# Interface mutations in a minibinder against a HEPN domain-containing protein

The binder covers a largely helical surface of its target, a HEPN domain-containing protein, where nonpolar and aromatic side chains lie among polar groups and beside a cluster of positive charges. The binder has 94 residues and meets this surface with its third and fourth helices and its N-terminal loop.

Target sequence: MGVENLLQKSEDNFKTASWAERNNLYDAAVSRYYYSLYEKIIYISKKKGFYTKPPSGQDSHVFTINEFTNNLLSSLPPQEVAKLSPMFKLKRLRVDADYNEDRIDNKNEFNLAFKFYFNSINEVLDKLV

Starting binder sequence: QLFNLRGIAKIVRLLEKLQSDDDDDEEELIEEAIEEAEDDDDDKDLAEEYEHLRMPIKRAKKQGKKRKKQFVKYALQIYEKQFDLQAKYKKELQ

Folding the sequences together gives this model.
Amino acid sequence: MGVENLLQKSEDNFKTASWAERNNLYDAAVSRYYYSLYEKIIYISKKKGFYTKPPSGQDSHVFTINEFTNNLLSSLPPQEVAKLSPMFKLKRLRVDADYNEDRIDNKNEFNLAFKFYFNSINEVLDKLV
Amino acid sequence: QLFNLRGIAKIVRLLEKLQSDDDDDEEELIEEAIEEAEDDDDDKDLAEEYEHLRMPIKRAKKQGKKRKKQFVKYALQIYEKQFDLQAKYKKELQ
């Protein structure tokens, strides 16, 4: 099944991110953790039947994440949907991790700025897989 | 360096306004915040975060005022907790 390949890619990115984190490679960890979430969002959207192809001329990440969140409000308590609110902060941190000249070299900053949000979002997504 | 306390504080301020809003003007408050963020080069990413909040709030409101208030309350708790944790850590480094 093609859609099950997305879930496998998400799991592969998670394992890669976990390895990078353990080796203090926080830029790589941020990037791979973010994509593990993004791929899982697409997978859940397709599996639940509300995936919409992003329109031309729009940021595909922004469109896809917004559609996902909006569709979940009809099937989850607001408390759980609210946990997805920081997703665009993670998107911004991923852009910085990939392209900013400064490296993320502090574990505590990685944990507080990225991993805290990641764990909360991933917990919600894993319930929906 | 990863901390964006200014951006988190602005999100908290918007959510506080929405939590205490008696006028049912959430769309106008969010739209004003988006326009201000788009006019400031330092805040363009913030506009995306506000937009991410707009549609869940609108949809929750259609389901009832209680659901909208719950969404705003829980979103506010998430950002307030993160602001407090990052501010405390930054202060302890000094």

Every structure and binding effect described here is a computational prediction, not a measurement. Each candidate is made by mutating the running best, initially the starting binder, and is compared with it.

## Helix 3 and the start of helix 4

If I8F, L53I, P56Q and R67G are made together, the binder is predicted to bind far worse. The candidate cannot be placed reliably on the target, so its contacts are unknown. Beforehand, binder I8 and L53 only graze the surface, P56 rests on target T69, and R67 hydrogen-bonds to the backbone of target L73 and L76. Glycine can destabilize a helix and replacing proline can reshape one, but no single mutation can be blamed.

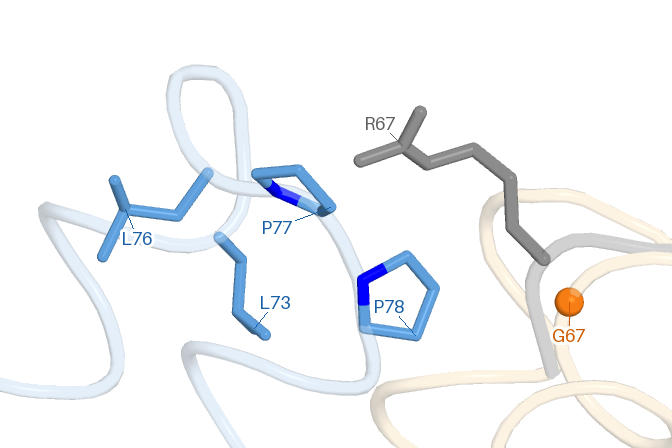
R67G beside target L73, L76, P77 and P78, with the old side chain in gray, the new residue in orange and target residues in blue. The close-ups each come from a single predicted structure, whose polar contacts are dashed; the text follows the consensus of the predictions, so the two can differ.

H52V greatly weakens predicted binding. Binder H52 nestles among target I65, T69, S85 and F88, and hydrogen-bonds to target N66 and the L84 backbone. Valine retains only F88, which suggests that a short, branched side chain cannot span this site between target helices.

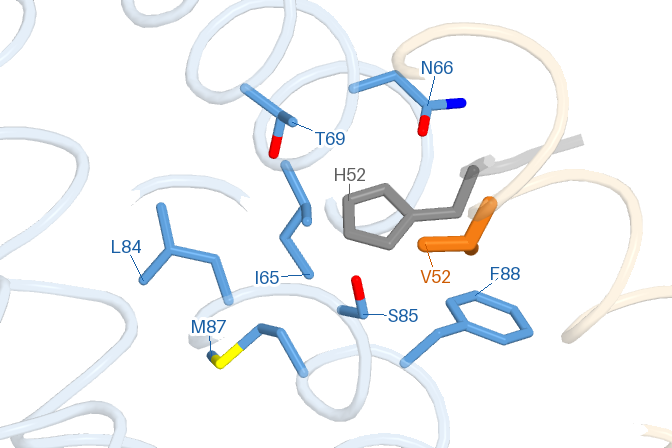
H52V among target I65, N66, T69, L84, S85 and F88.

For E49W, computed affinity is greatly diminished versus the running best. Glutamate forms a salt bridge with target K89, whereas tryptophan simply lies against target F88 and K89. Nearby, binder H52 loses its hold on target T69 and L84, so the bulky ring may be disturbing its neighbors.

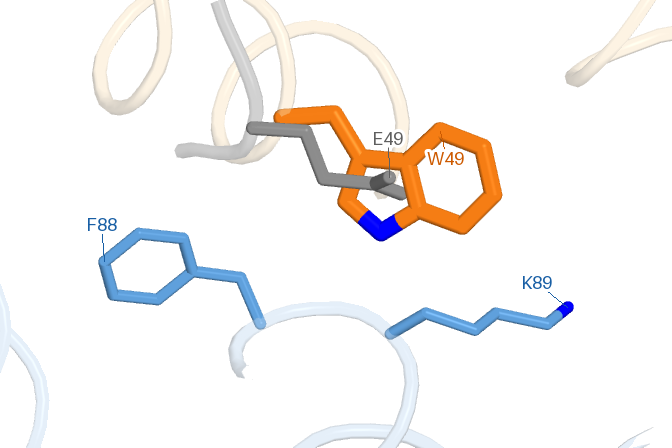
E49W beside target F88 and K89.

## The target-facing side of helix 4

If Y79F is made, the binder is expected to bind better. The ring gives up a hydrogen bond to the backbone of target S85, stays against S85 and P86, and adds target K89, while binder H52 changes hydrogen-bond partners. A hydroxyl is costly to bury, and this one may not repay the cost. Y79F is carried forward.

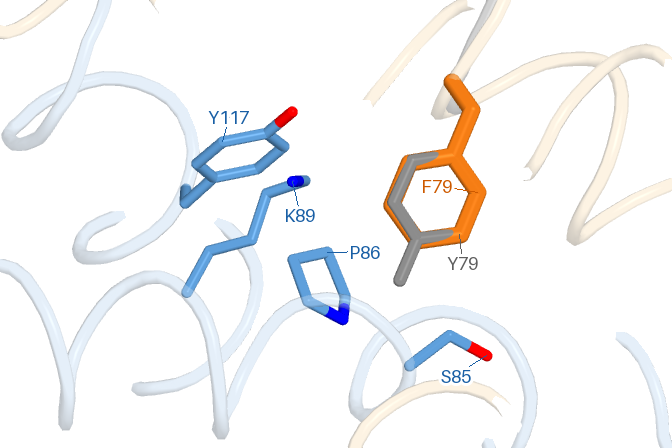
Y79F with target S85, P86, K89 and Y117.

I78L weakens modelled binding. Isoleucine contacts target A82 and K83, but leucine turns toward target P86, F116 and Y117, and binder H52 loses contact with target I65. The side chains are equal in size, so their different branching probably alters how the binder sits.

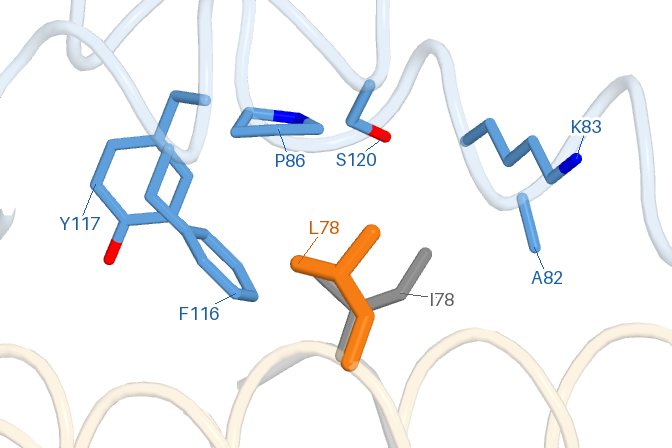
I78L with target A82, K83, P86, F116 and Y117.

With Q82N, predicted affinity improves over the running best. Asparagine preserves glutamine's hydrogen bond to the backbone of target L112 and its packing against target F116 and Y117, and adds a hydrogen bond to Y117. The shorter side chain appears to position the same amide more favorably. Q82N joins Y79F in the running best.

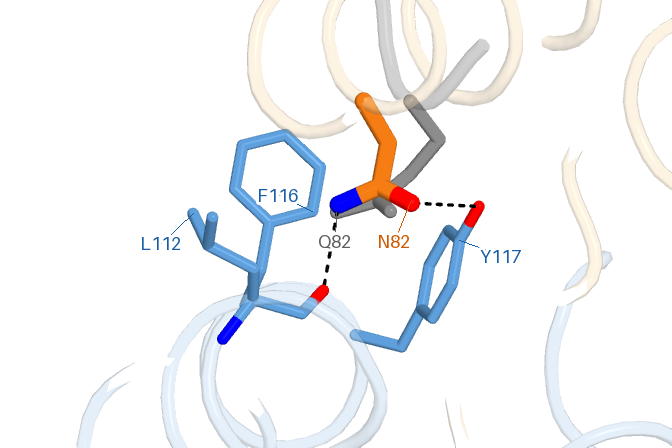
Q82N with target L112, F116 and Y117.

If R67Y is made, the binder is predicted to bind worse. Tyrosine retains the hydrogen bonds to the backbone of target L73 and L76 and extends the packing from target P78 to L73 and P77. These contacts do not explain the decline.

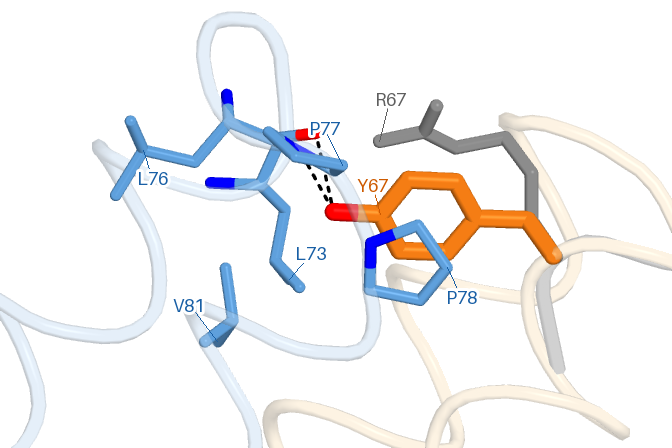
R67Y with target L73, L76, P77 and P78.

A75F weakens computed binding. Alanine hardly reaches target A82 and S85, while phenylalanine presses against both. However, binder F71 loses target A82, and binder R67 loses its bond to target L76. The added bulk seems to displace existing contacts.

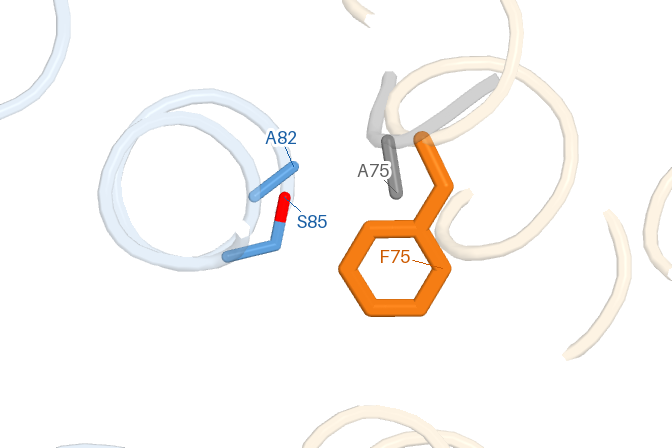
A75F facing target A82 and S85.

## The rim of the interface

With L2E, R59Q, F71Y and L85A together, predicted affinity stays near that of the running best. Binder position 2 releases target I104 and A113, and position 85 gives up most of its packing against target L112 and F116. The new Q59 still meets target L73, and Y71 still covers target V81 and A82. Either the lost contacts matter little or the mutations offset one another, and the set is not kept.

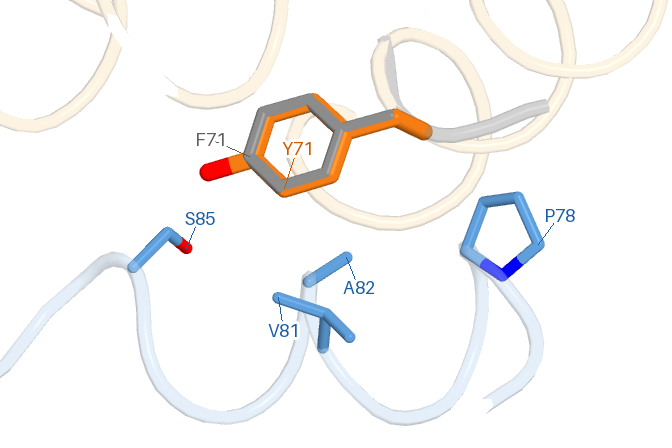
F71Y with target P78, V81, A82 and S85.

If Q63Y is made, the binder is expected to bind about equally well. A hydrogen bond to the backbone of target L73 gives way to ring contact with target S74, apparently an even exchange. The running best keeps Q63.

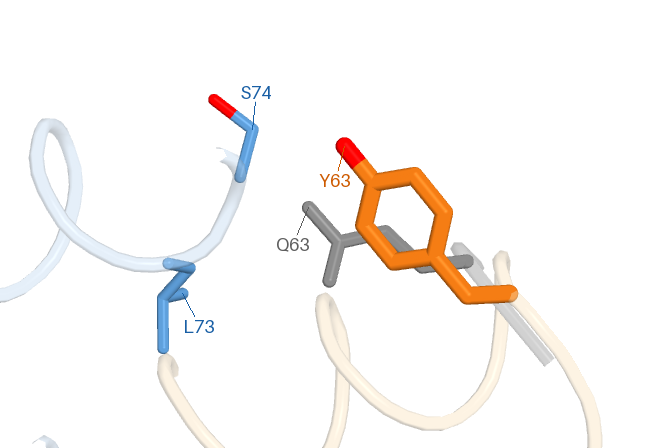
Q63Y beside target L73 and S74.

## Around the target helix from P78 to K91

A75L weakens predicted binding. Leucine makes fuller contact with target A82 than alanine does, but binder F79 loses target S85 and binder E49 loses target F88. As with phenylalanine, a larger side chain here appears to crowd a close approach between the helices.

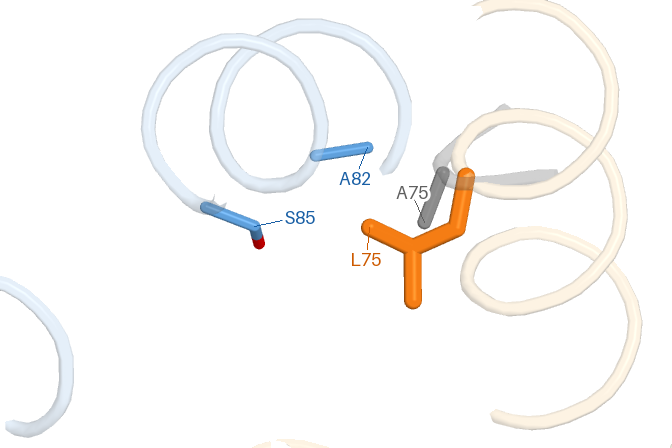
A75L facing target A82 and S85.

For E49Y, modelled affinity is diminished versus the running best. Glutamate lies against target F88 and K89 and pairs with the lysine's charge, whereas tyrosine only brushes target S85 and F88. Together with E49W, this suggests that large aromatic rings fit the position poorly.

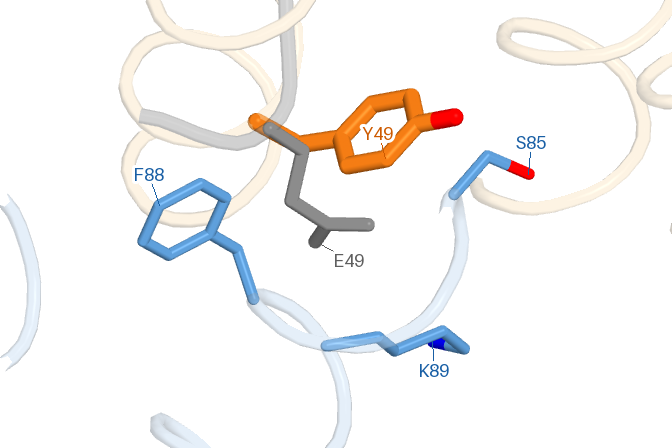
E49Y with target S85, F88 and K89.

If E48L, L53R, F71W and Y89H are combined, the binder is predicted to bind far worse. No dependable bound arrangement emerges. In the running best, E48 forms a salt bridge with target K91, L53 sits near target S85, F71 covers target V81 and A82, and Y89 meets target N108 and L112. A lost charge pair, a partly buried arginine or an oversized ring could each contribute, but their effects cannot be separated.

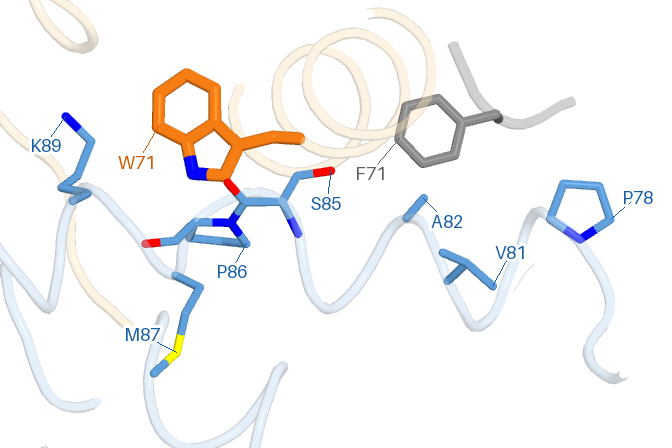
F71W, overlaid on the earlier design's pose, near target P78, V81, A82 and S85.

R67L leaves computed binding essentially unchanged. Leucine keeps the contact with target P78 but cannot reproduce arginine's hydrogen bonds to the backbone of target L73 and L76. Those bonds therefore seem dispensable when an aliphatic chain takes arginine's place. The running best retains R67.

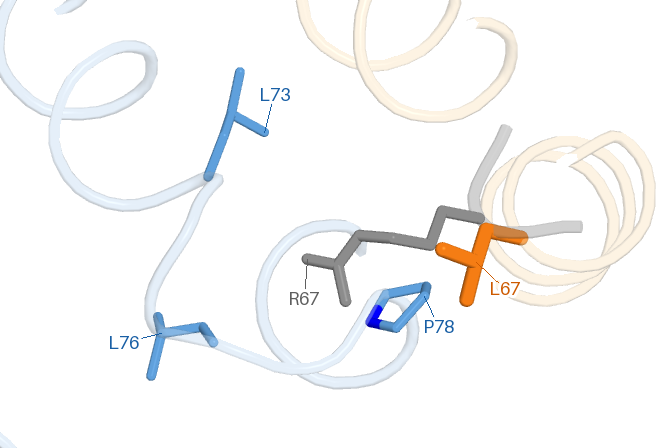
R67L with target L73, L76 and P78.

With E49Q, predicted affinity is roughly retained. The salt bridge to target K89 and the packing around it give way to a hydrogen bond with the backbone of target S85. Charge thus appears optional for a polar side chain of this size, pointing to shape as the problem with the aromatic replacements. Binder E49 stays.

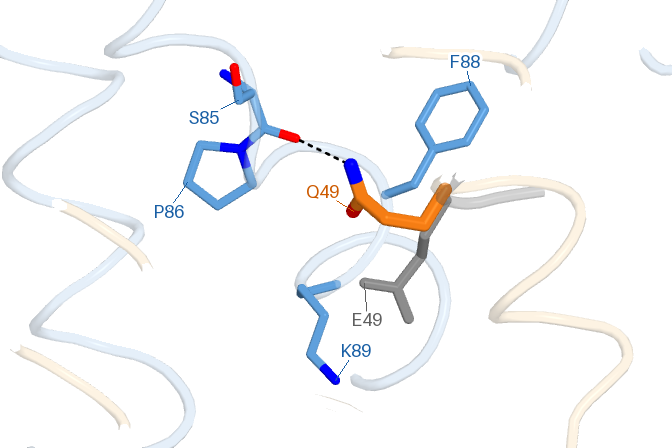
E49Q with target S85, P86, F88 and K89.

If F79S is made, the binder is expected to bind far worse. Phenylalanine sits against target S85, P86 and Y117, while serine holds no lasting contact. Alongside Y79F, this suggests that the site favors a large, nonpolar ring.

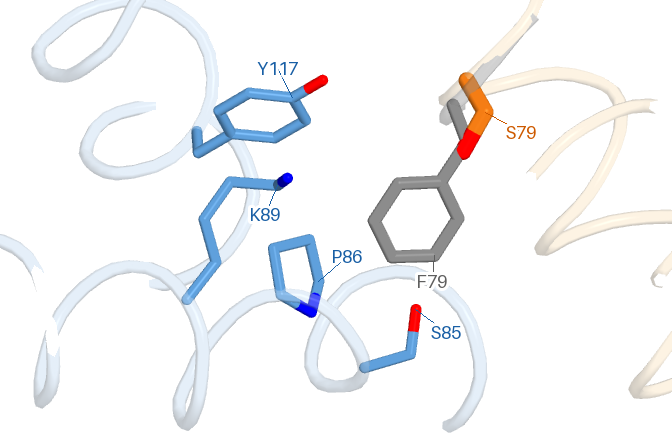
F79S with target S85, P86, K89 and Y117.

## Across helices 3 and 4 and the N-terminal loop

The combination of R59W, R67K, I78A and Y89H weakens predicted binding. Binder W59 adds contact with target S74, but K67 loses the bonds to the backbone of target L73 and L76. Binder A78 largely withdraws from target K83 and Y117, and H89 touches target N108 without tyrosine's hydrogen bond. Lost packing at position 78 is a plausible cause, although this candidate does not isolate it.

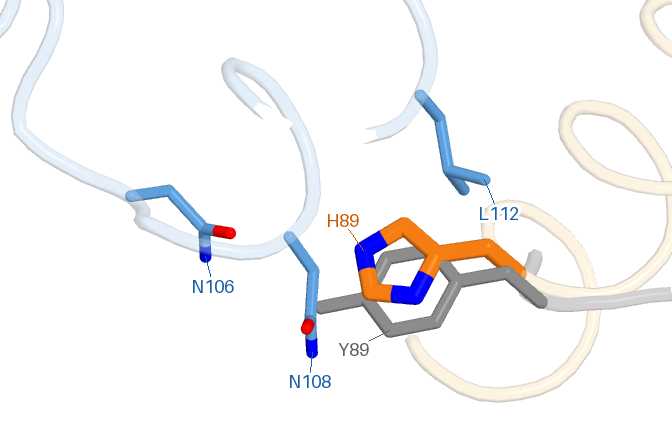
Y89H with target N106, N108 and L112.

With F3I, H52F, M55N and Q70E together, computed affinity improves over the running best. Binder F52 keeps histidine's contacts with target I65, S85 and F88 and adds target T69 and M87. Binder N55 hydrogen-bonds to target N66, where methionine only skims target N70. Binder I3 keeps target E109 and L112 but loses A113, and E70 stays against target P78. Fuller packing and the new hydrogen bond may both help, but the gain belongs to the set, which is carried forward.

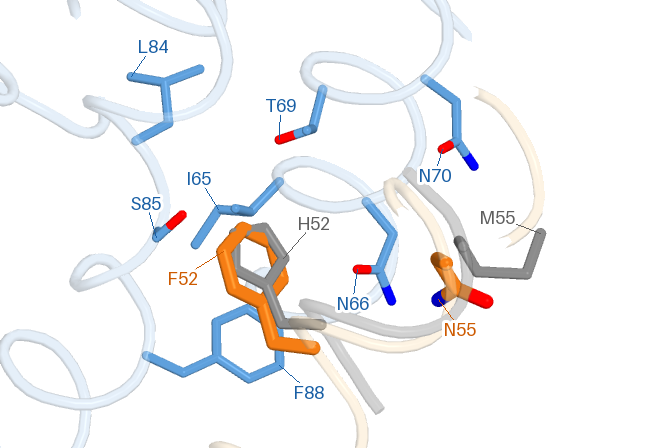
H52F and M55N with target I65, N66, T69, N70, S85 and F88.

## The whole interface

The best design overall carries F3I, H52F, M55N, Q70E, Y79F and Q82N. It is predicted to bind far better than the starting binder, and its interface is modelled with confidence.

Final binder sequence: QLINLRGIAKIVRLLEKLQSDDDDDEEELIEEAIEEAEDDDDDKDLAEEYEFLRNPIKRAKKQGKKRKKEFVKYALQIFEKNFDLQAKYKKELQ

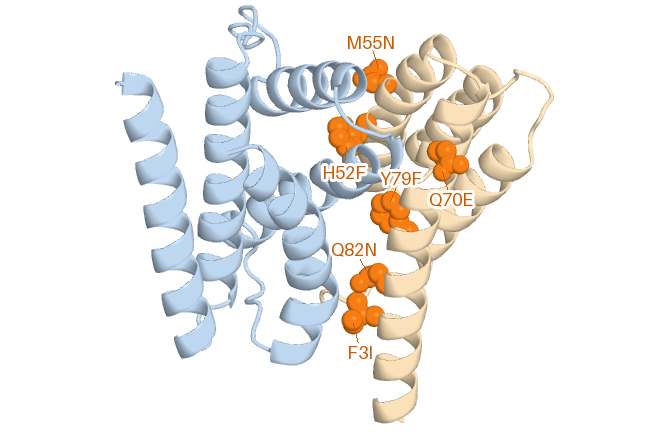
The final complex, with the target in pale blue, the binder in pale orange and side chains that differ from the start as orange spheres.

The predictions favor a binder anchored by rings at positions 52 and 79. Phenylalanine is the preferred residue at 79, against target S85, P86 and Y117. At 52, histidine or phenylalanine spans the site between target I65 and F88, although phenylalanine is tested only in combination. Around these anchors, the predictions favor asparagine at binder position 82, bonding to target L112 and Y117, isoleucine over leucine at 78, a small alanine at 75, and glutamate or glutamine at 49.

The rim is more permissive, accepting tyrosine at binder position 63 and leucine at 67. The predictions argue against shrinking either anchor, adding bulk at 75, or placing large aromatic rings at 49 or tyrosine at 67, even where the larger side chain touches more of the target.